# Fitting a helical minibinder to an aspartyl protease

The surface this minibinder covers on its target, an aspartyl protease, is made mostly of loops, with a short helix and a few strand residues alongside. Aromatic and aliphatic side chains lie among charged and polar ones. The binder is 63 residues long, with an N-terminal loop followed by two helices.

Target sequence: MKQIKSLSDKRLIVECTVNGKPAHFLIDTGASVALIAEDKVKKYGLIKGRRFPGTIVGAGGEMKDVYYCNTFANLEGKDISQFLIADISGVRSSIKRETGLEILGIISLPQMKFVGIQIDANDNLIILE

Starting binder: RRFRREGLTPAQLEAFEDGQERPFLEYFAMLDAGVSLGAASDRYAELDRQHMDYFADVIAANQ

The predicted pose of the binder on its target:
């Protein structure tokens, strides 16, 4: 069991490694889909898979041109998969304004269940089983 | 479970990508049918784990 302190006291943000580079991810239990910013594909060497055949509606509205992501994020030795690559510039701007942090992506409830993430709201911690 | 893309042949990578879609499709179908986010997410995690375990075994067999 590992305890990870959030990088912000305003939002649950953790650091992962993506292709050997540090990257910040928002932990969002209300998100049904895990996302990675499409404008960071080149910087992080993301591997875009097939185009997602549906439409994803997020906090910023309808997202088009969404791709499966074949790149994993590593959180303290746990590989997190099943990201979609999409335009999340609106959410990223909002998070930067609120926390001062640039996020690469969002970890959603399915991914949290896959890796066994628990949230300790009292201590602002993410707990890995 | 360690998954590395370099451990799959091109045909196996295509099969991995084919199987990657199934958890998402079932998950969204459950949400459309009114299944709660928590229950749909439990099923998604189960399917994703099965998919990842299968290809970890494929990678091991290729060694």
């Amino acid at each position: 069991m590992k305890q990870i302190k959030s990088l912000s006291d305003k939002r649950l943000i953790v650091e992962c490694t993506v292709n050997g580079k540090p990257a910040h991810f928002l932990i969002d239990t209300g998100a049904s889909v895990a996302l990675i910013a499409e404008d960071k594909v080149k910087k992080y060497g993301l591997i875009k898979g097939r185009r997602f055949p549906g439409t994803i509606v997020g906090a910023g509205g309808e997202m088009k041109d969404v791709y499966y992501c074949n790149t994993f994020a590593n959180l303290e030795g746990k590989d997190i998969s099943q990201f979609l690559i999409a335009d999340i510039s609106g959410v990223r701007s909002s998070i930067k304004r609120e926390t001062g942090l640039e996020i690469l992506g969002i970890i959603s409830l399915p991914q949290m269940k896959f890796v066994g993430i628990q949230i300790d709201a009292n201590d602002n911690l993410i707990i890995l089983e | 479970r360690r998954f590395r893309r370099e451990g799959l042949t091109p045909a196996q990578l295509e099969a991995f990508e084919d199987g990657q879609e199934r958890p998402f499709l079932e998950y969204f179908a459950m949400l459309d049918a009114g299944v709660s986010l928590g229950a749909a997410s439990d099923r998604y995690a189960e399917l994703d784990r099965q998919h990842m375990d299968y290809f970890a075994d494929v990678i091991a067999a290729n060694q």

All structures and outcomes here are computed rather than measured. Each design adds one or more mutations to the running best, and replaces it only if the prediction improves. The first running best is the starting binder, which cannot be placed on the target with any confidence.

## Along the two helices

Predicted affinity after F16V stands about level with that of the running best. The mutation trades an aromatic ring in binder helix 1 for a small branched side chain. Neither version has a reliable position on the target, so there are no contacts to compare. F16 stays.

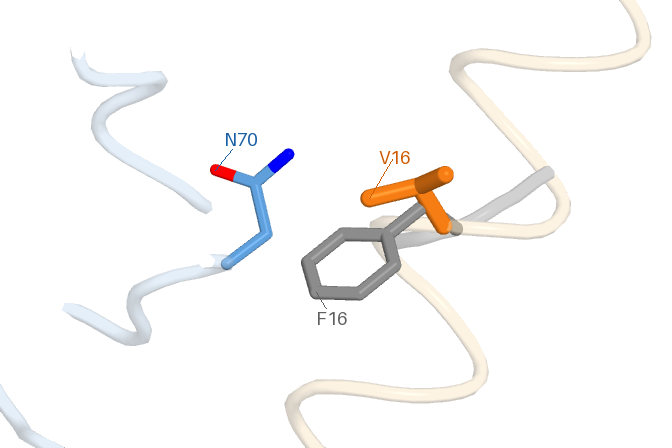
F16V near target N70, with the old binder laid onto the new pose, the old side chain in gray, the new one in orange and the target residue in blue. The close-ups each come from a single predicted structure, whose polar contacts are dashed; the text counts only contacts that most of the models share.

S41W appears detrimental to predicted binding. It replaces a small serine in binder helix 2 with the largest side chain available. A shortage of room is one possible reason, although the placement is too uncertain before and after to show a clash. The serine is kept.

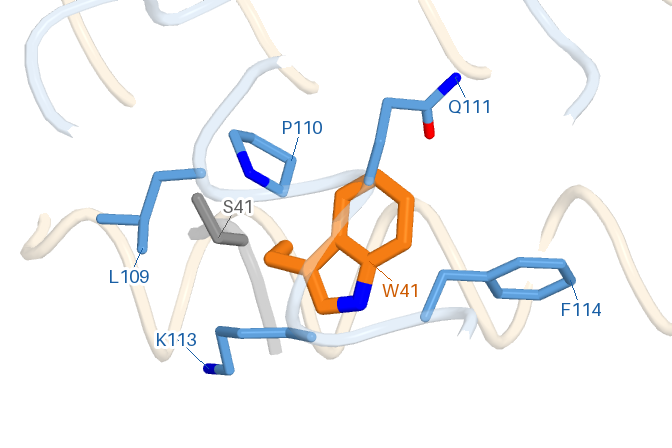
S41W with target L109, P110, Q111, K113 and F114.

The binder bearing Q20W is expected to engage the target about as tightly as the running best does. A polar amide in helix 1 becomes a bulky indole, and the complex stays poorly defined. A tie between two such uncertain designs says little about what the position tolerates, and Q20 remains.

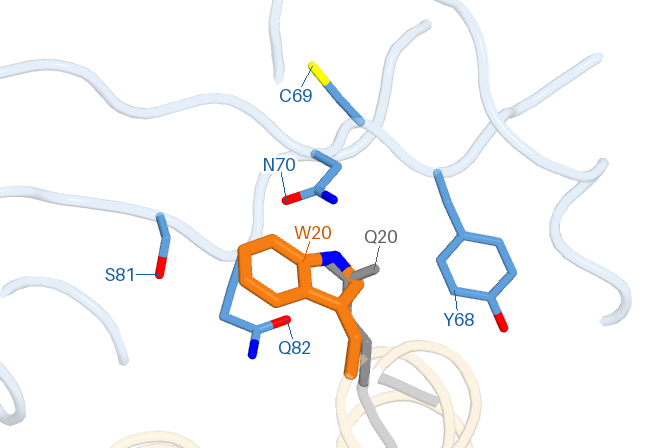
Q20W with target Y68, C69, N70, S81 and Q82.

D18E+A45E+R49H weakens predicted binding. The first mutation lengthens an acid in binder helix 1, while the other two add an acid and remove an arginine in helix 2. The binder becomes more negative overall, but there are no dependable contacts to explain the drop, and no single mutation can be blamed. All three are set aside.

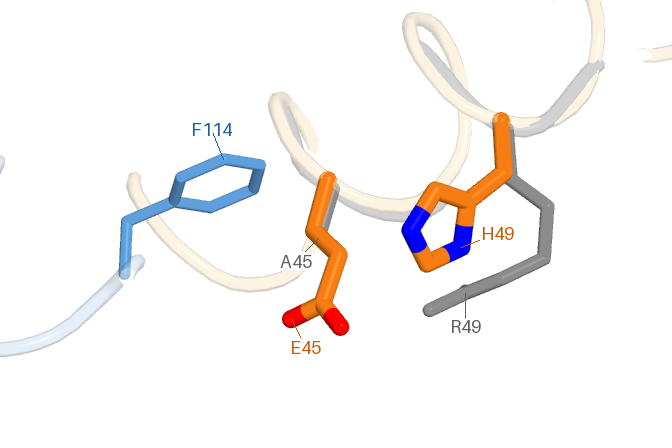
A45E and R49H near target F114, with the old binder laid onto the new pose.

M52I has essentially no effect on computed binding. This helix 2 position stays hydrophobic, going from a flexible chain to a branched one. The binder still has no settled place on the target, and the running best keeps its methionine.

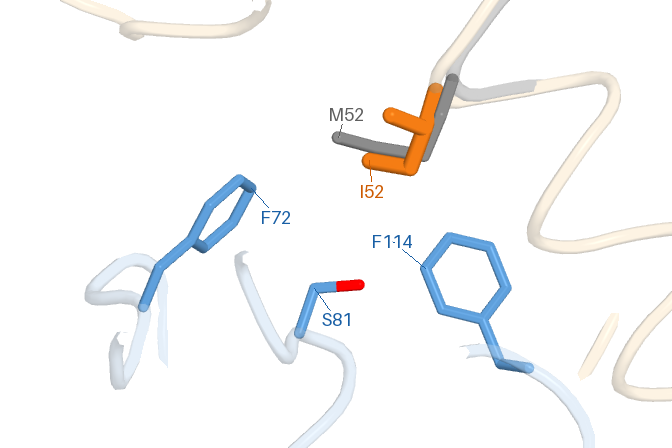
M52I with target F72, S81 and F114.

## The N-terminal loop and helix 2

Swap in R5Q and the design is predicted to bind much like the running best. The binder's N-terminal loop loses a positive charge but keeps a long polar side chain. With both placements in doubt, no interaction can be assigned to either residue. R5 stays.

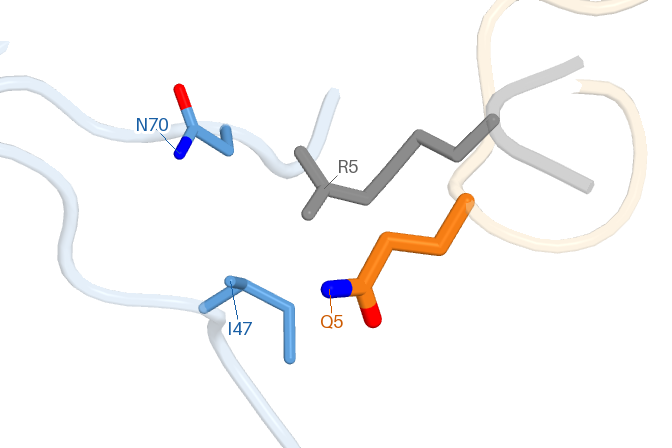
R5Q with target I47 and N70.

What G38D does to predicted binding is improve it. With glycine at this helix 2 position the binder has no trustworthy placement. With aspartate it takes up a defined one, in which D38 forms a salt bridge with K113 on the target's helix.

The charge pair may help set the binder's position. Glycine is also costly within a helix, because its flexible backbone gives up so much freedom on folding, so replacing it may steady helix 2 as well. G38D is carried forward.

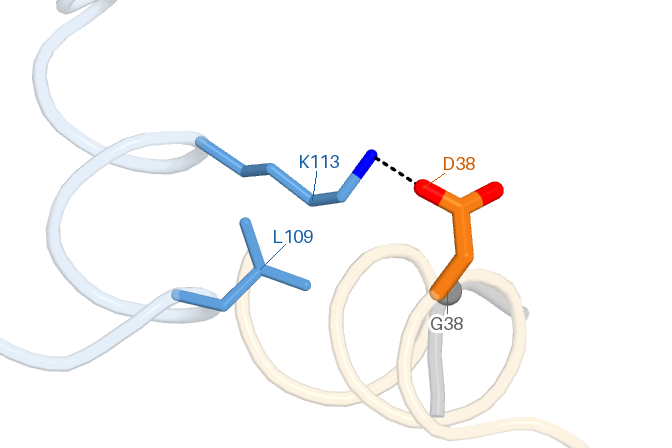
G38D with target L109 and K113.

Modelled affinity after R4N stands roughly level with that of the new running best. In the binder's loop, R4 has no consistent partner, and N4 only grazes target N70. Next door, binder R5 loses its hydrogen bond and packing with N70, which suggests that those interactions contribute little. The mutation is not kept.

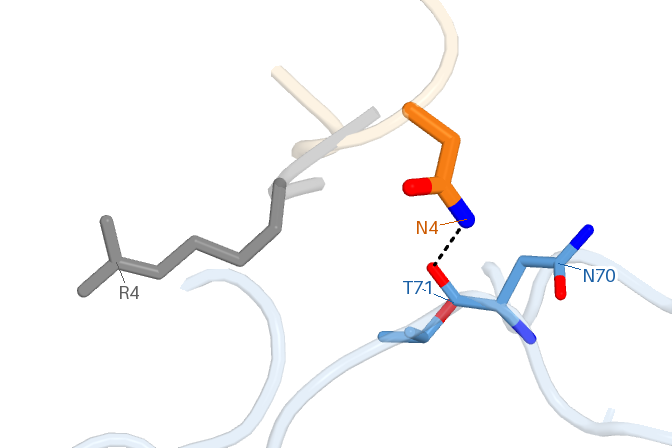
R4N near target N70 and T71, with the old binder laid onto the new pose.

R1N+L37W+A45Y appears severely detrimental to predicted binding. Beforehand, binder R1 in the loop just brushes target N19. In helix 2, L37 rests against target G30, S32 and L109, and A45 against target K113 and F114. Afterward the binder can no longer be placed reliably.

Two packed side chains have become much larger aromatics, so crowding is a reasonable guess, though this design cannot separate the three mutations. None is carried forward.

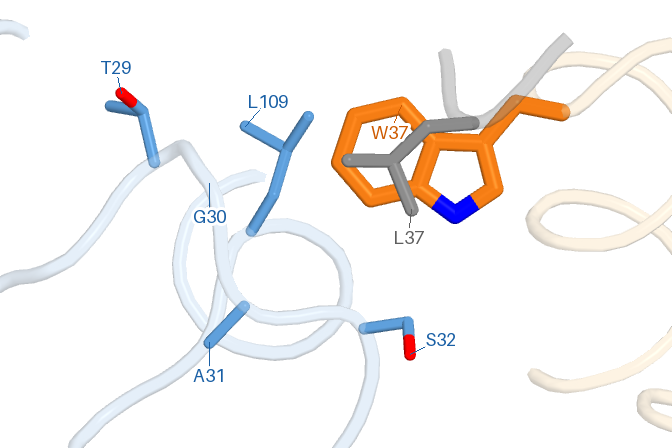
L37W with target T29, G30, A31, S32 and L109.

Y44F improves predicted binding. The ring in binder helix 2 lies against target Q82 and P110 with or without its hydroxyl, and the contacts that change are elsewhere. Binder R5 now meets target I47, binder Q20 meets target Y68, and binder E14 gains a backbone hydrogen bond to target R50, while binder L37 loses touch with target G30.

A hydroxyl shielded from water without a good partner is a liability, so removing it may let the binder settle more comfortably. Y44F joins G38D in the running best.

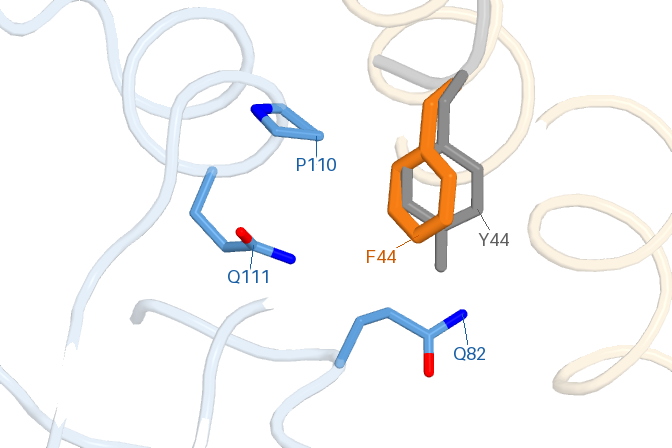
Y44F with target Q82, P110 and Q111.

## Helix 1 and the patch around target F52 and Y68

Swap in F24V and the design ends up a far weaker binder in the prediction. F24, in helix 1, sits against target F52, Y68, Q82 and L84, a largely hydrophobic cluster. With valine, the complex loses its defined arrangement altogether. Valine is probably too short to reach across this patch, and its branching next to the backbone suits a helix poorly. F24 is retained.

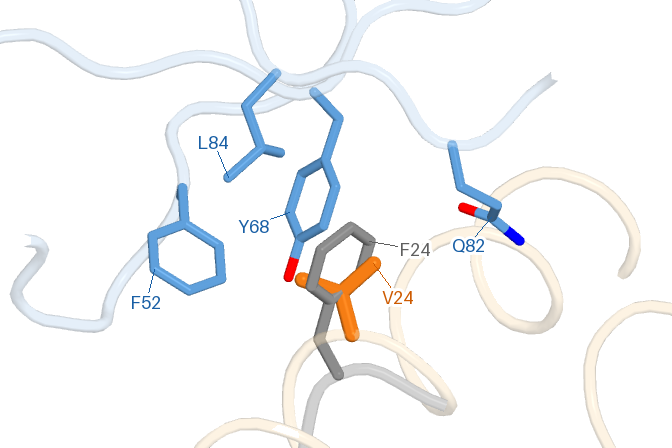
F24V with target F52, Y68, Q82 and L84.

What E17D does to computed binding is essentially nothing. Either acid at this helix 1 position lies against target R50 and forms a salt bridge with it. The backbone hydrogen bond from binder E14 to R50 disappears, while binder R2, F3 and E21 pick up contacts with target N19, N70 and R50, respectively. The shorter acid seems able to do the same job, and E17 stays.

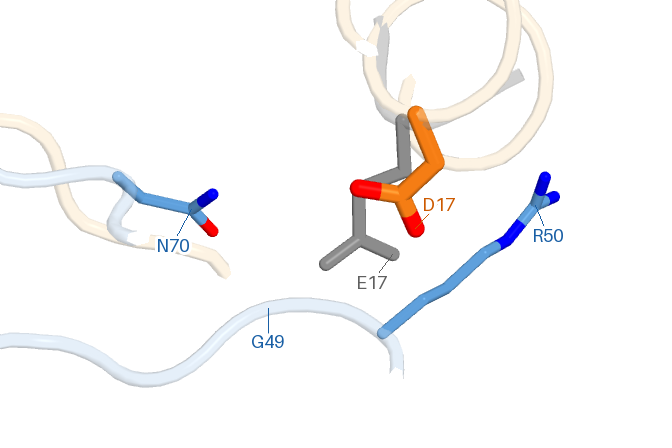
E17D with target G49, R50 and N70.

Predicted affinity after P23I+F24L+M52I stands above that of the running best. In binder helix 1, position 23 only skims target Q82 as either proline or isoleucine. L24 keeps the phenylalanine's contacts with target F52, Y68 and L84 but gives up Q82. In helix 2, position 52 moves from target F72 to F114.

The neighbors adjust too. Binder E17 shifts its packing from target R50 to N70, and binder L25 reaches target F52. Binder Q20 comes to rest on target Q82, losing its hydrogen bonds to target N70 and the backbone of C69.

Proline cannot donate a backbone hydrogen bond, so removing it may make helix 1 more regular. Leucine reaches one carbon farther than valine, which could explain why it holds the hydrophobic patch. M52I alone made little difference, but that was in a poorly placed binder, so the credit cannot be divided. All three are carried forward.

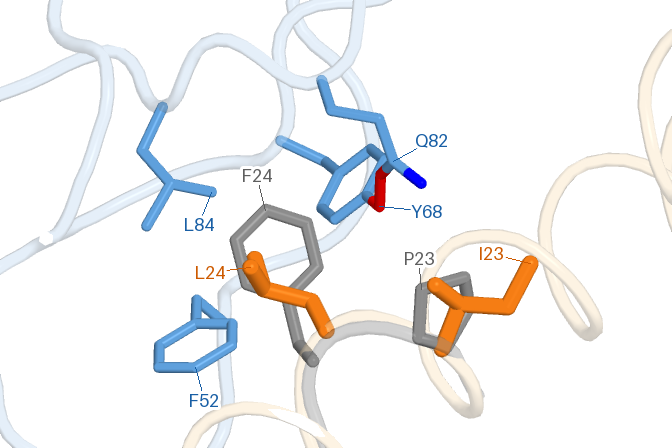
F24L and P23I with target F52, Y68, Q82 and L84.

## The acidic side chains of helix 2

D48E appears strongly beneficial to predicted binding. Both acids hydrogen bond to target S81 and Q82 and lie against target Q82 and F114. Elsewhere, binder F3 gains a backbone hydrogen bond to target D79, and binder F16 settles against target F72.

The unchanged partners at position 48 do not explain so large a gain. One possibility is that glutamate's extra methylene lets it make the same hydrogen bonds with less strain, allowing the rest of the binder to sit better. This design becomes the running best.

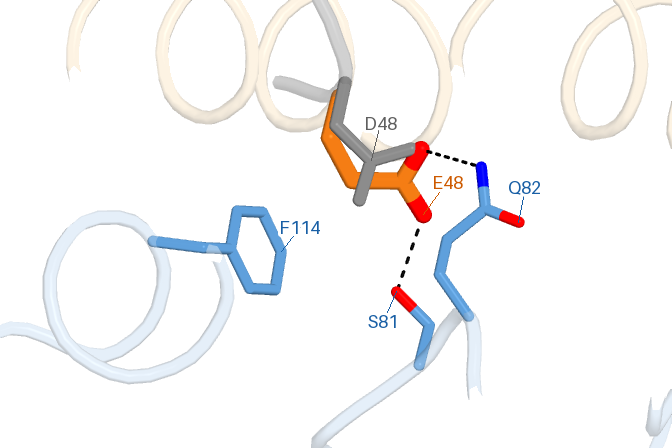
D48E with target S81, Q82 and F114.

The binder bearing D42A is predicted to engage the target less tightly than the running best does. D42 in helix 2 presses against target K113 and forms a salt bridge with it, whereas alanine hardly reaches the lysine. The backbone hydrogen bond from binder F3 to target D79 also goes. K113 seems to favor a second acid, one helical turn from binder D38, and D42 is kept.

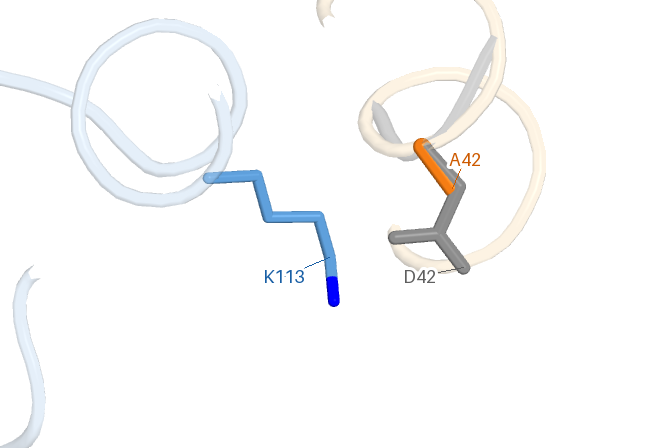
D42A with target K113.

## Helix 1 against the target's loops

L25Q has no appreciable effect on modelled binding. The leucine in binder helix 1 lies on target F52 and P53, while glutamine hydrogen bonds to target Y68 instead. The polar contact may roughly repay the lost packing, as can happen at a partly exposed position. L25 stays.

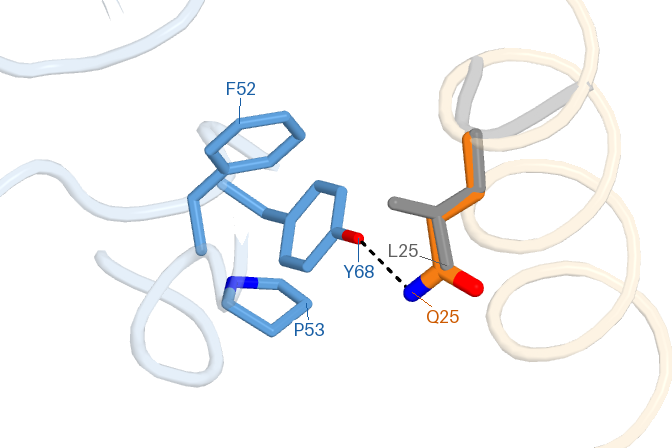
L25Q with target F52, P53 and Y68.

Swap in Q20W and the result is predicted to be a far weaker binder. Q20 in helix 1 leans on target Q82 and makes a backbone hydrogen bond to it. Tryptophan keeps both interactions and also touches target N70, F72 and S81. Elsewhere, however, packing is lost between binder R5 and target I47, binder F16 and target F72, and binder E48 and target Q82.

The indole probably gains its contacts by displacing its neighbors. The same mutation was neutral in the starting binder, perhaps because there was no well-formed interface to disturb. Q20 is retained.

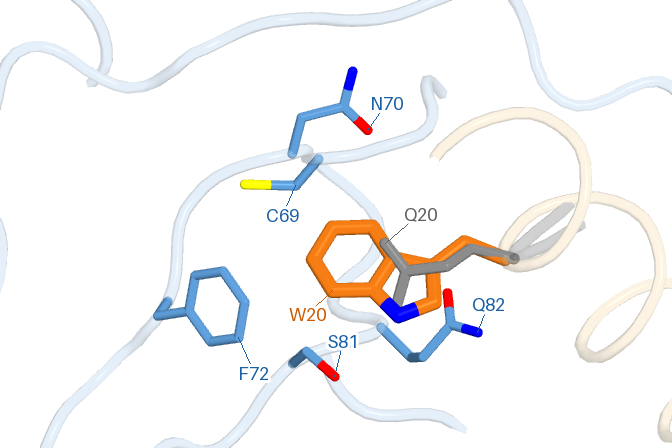
Q20W with target C69, N70, F72, S81 and Q82.

## The whole interface

The best design overall is P23I+F24L+G38D+Y44F+D48E+M52I. It is predicted to bind far better than the starting binder, and its modelled interface is well defined.

Final binder: RRFRREGLTPAQLEAFEDGQERILLEYFAMLDAGVSLDAASDRFAELERQHIDYFADVIAANQ

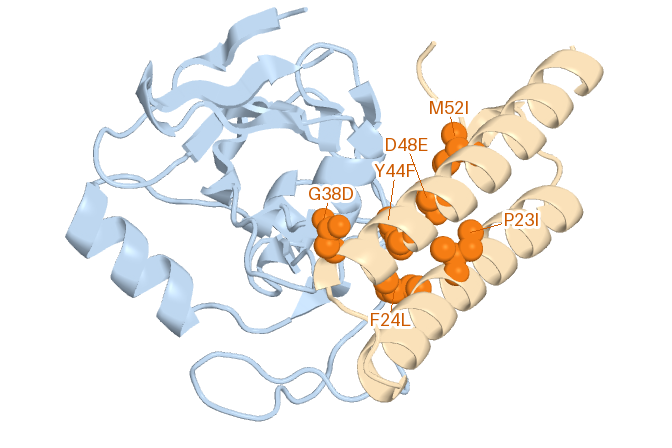
The final complex, with the target in pale blue, the binder in pale orange and the side chains that differ from the start as orange spheres.

On binder helix 2, the predictions favor acids at positions 38 and 42 to pair with target K113, and glutamate over aspartate at 48 to hydrogen bond with target S81 and Q82. They prefer phenylalanine to tyrosine at binder position 44, against target Q82 and P110. In the final model, binder L37 and I52 add hydrophobic packing on either side, with I52 touching both target F72 and F114.

On helix 1, they favor a hydrophobic side chain at position 24 long enough to reach target F52, Y68 and L84, such as leucine or phenylalanine. The best design also has no proline at 23, extends its packing through Y27 and F28, and pairs D18 and E21 with target R50. Binder positions 4, 17 and 25 each tolerate the one substitution tried.

The predictions argue against shrinking binder position 24 to valine, removing the acid at 42, or placing tryptophan at 20. Large aromatics at 37, 41 and 45 also look risky, on less direct evidence. Overall, they favor a binder that covers the target's hydrophobic patches without crowding them and puts acids within easy reach of target K113, S81 and Q82.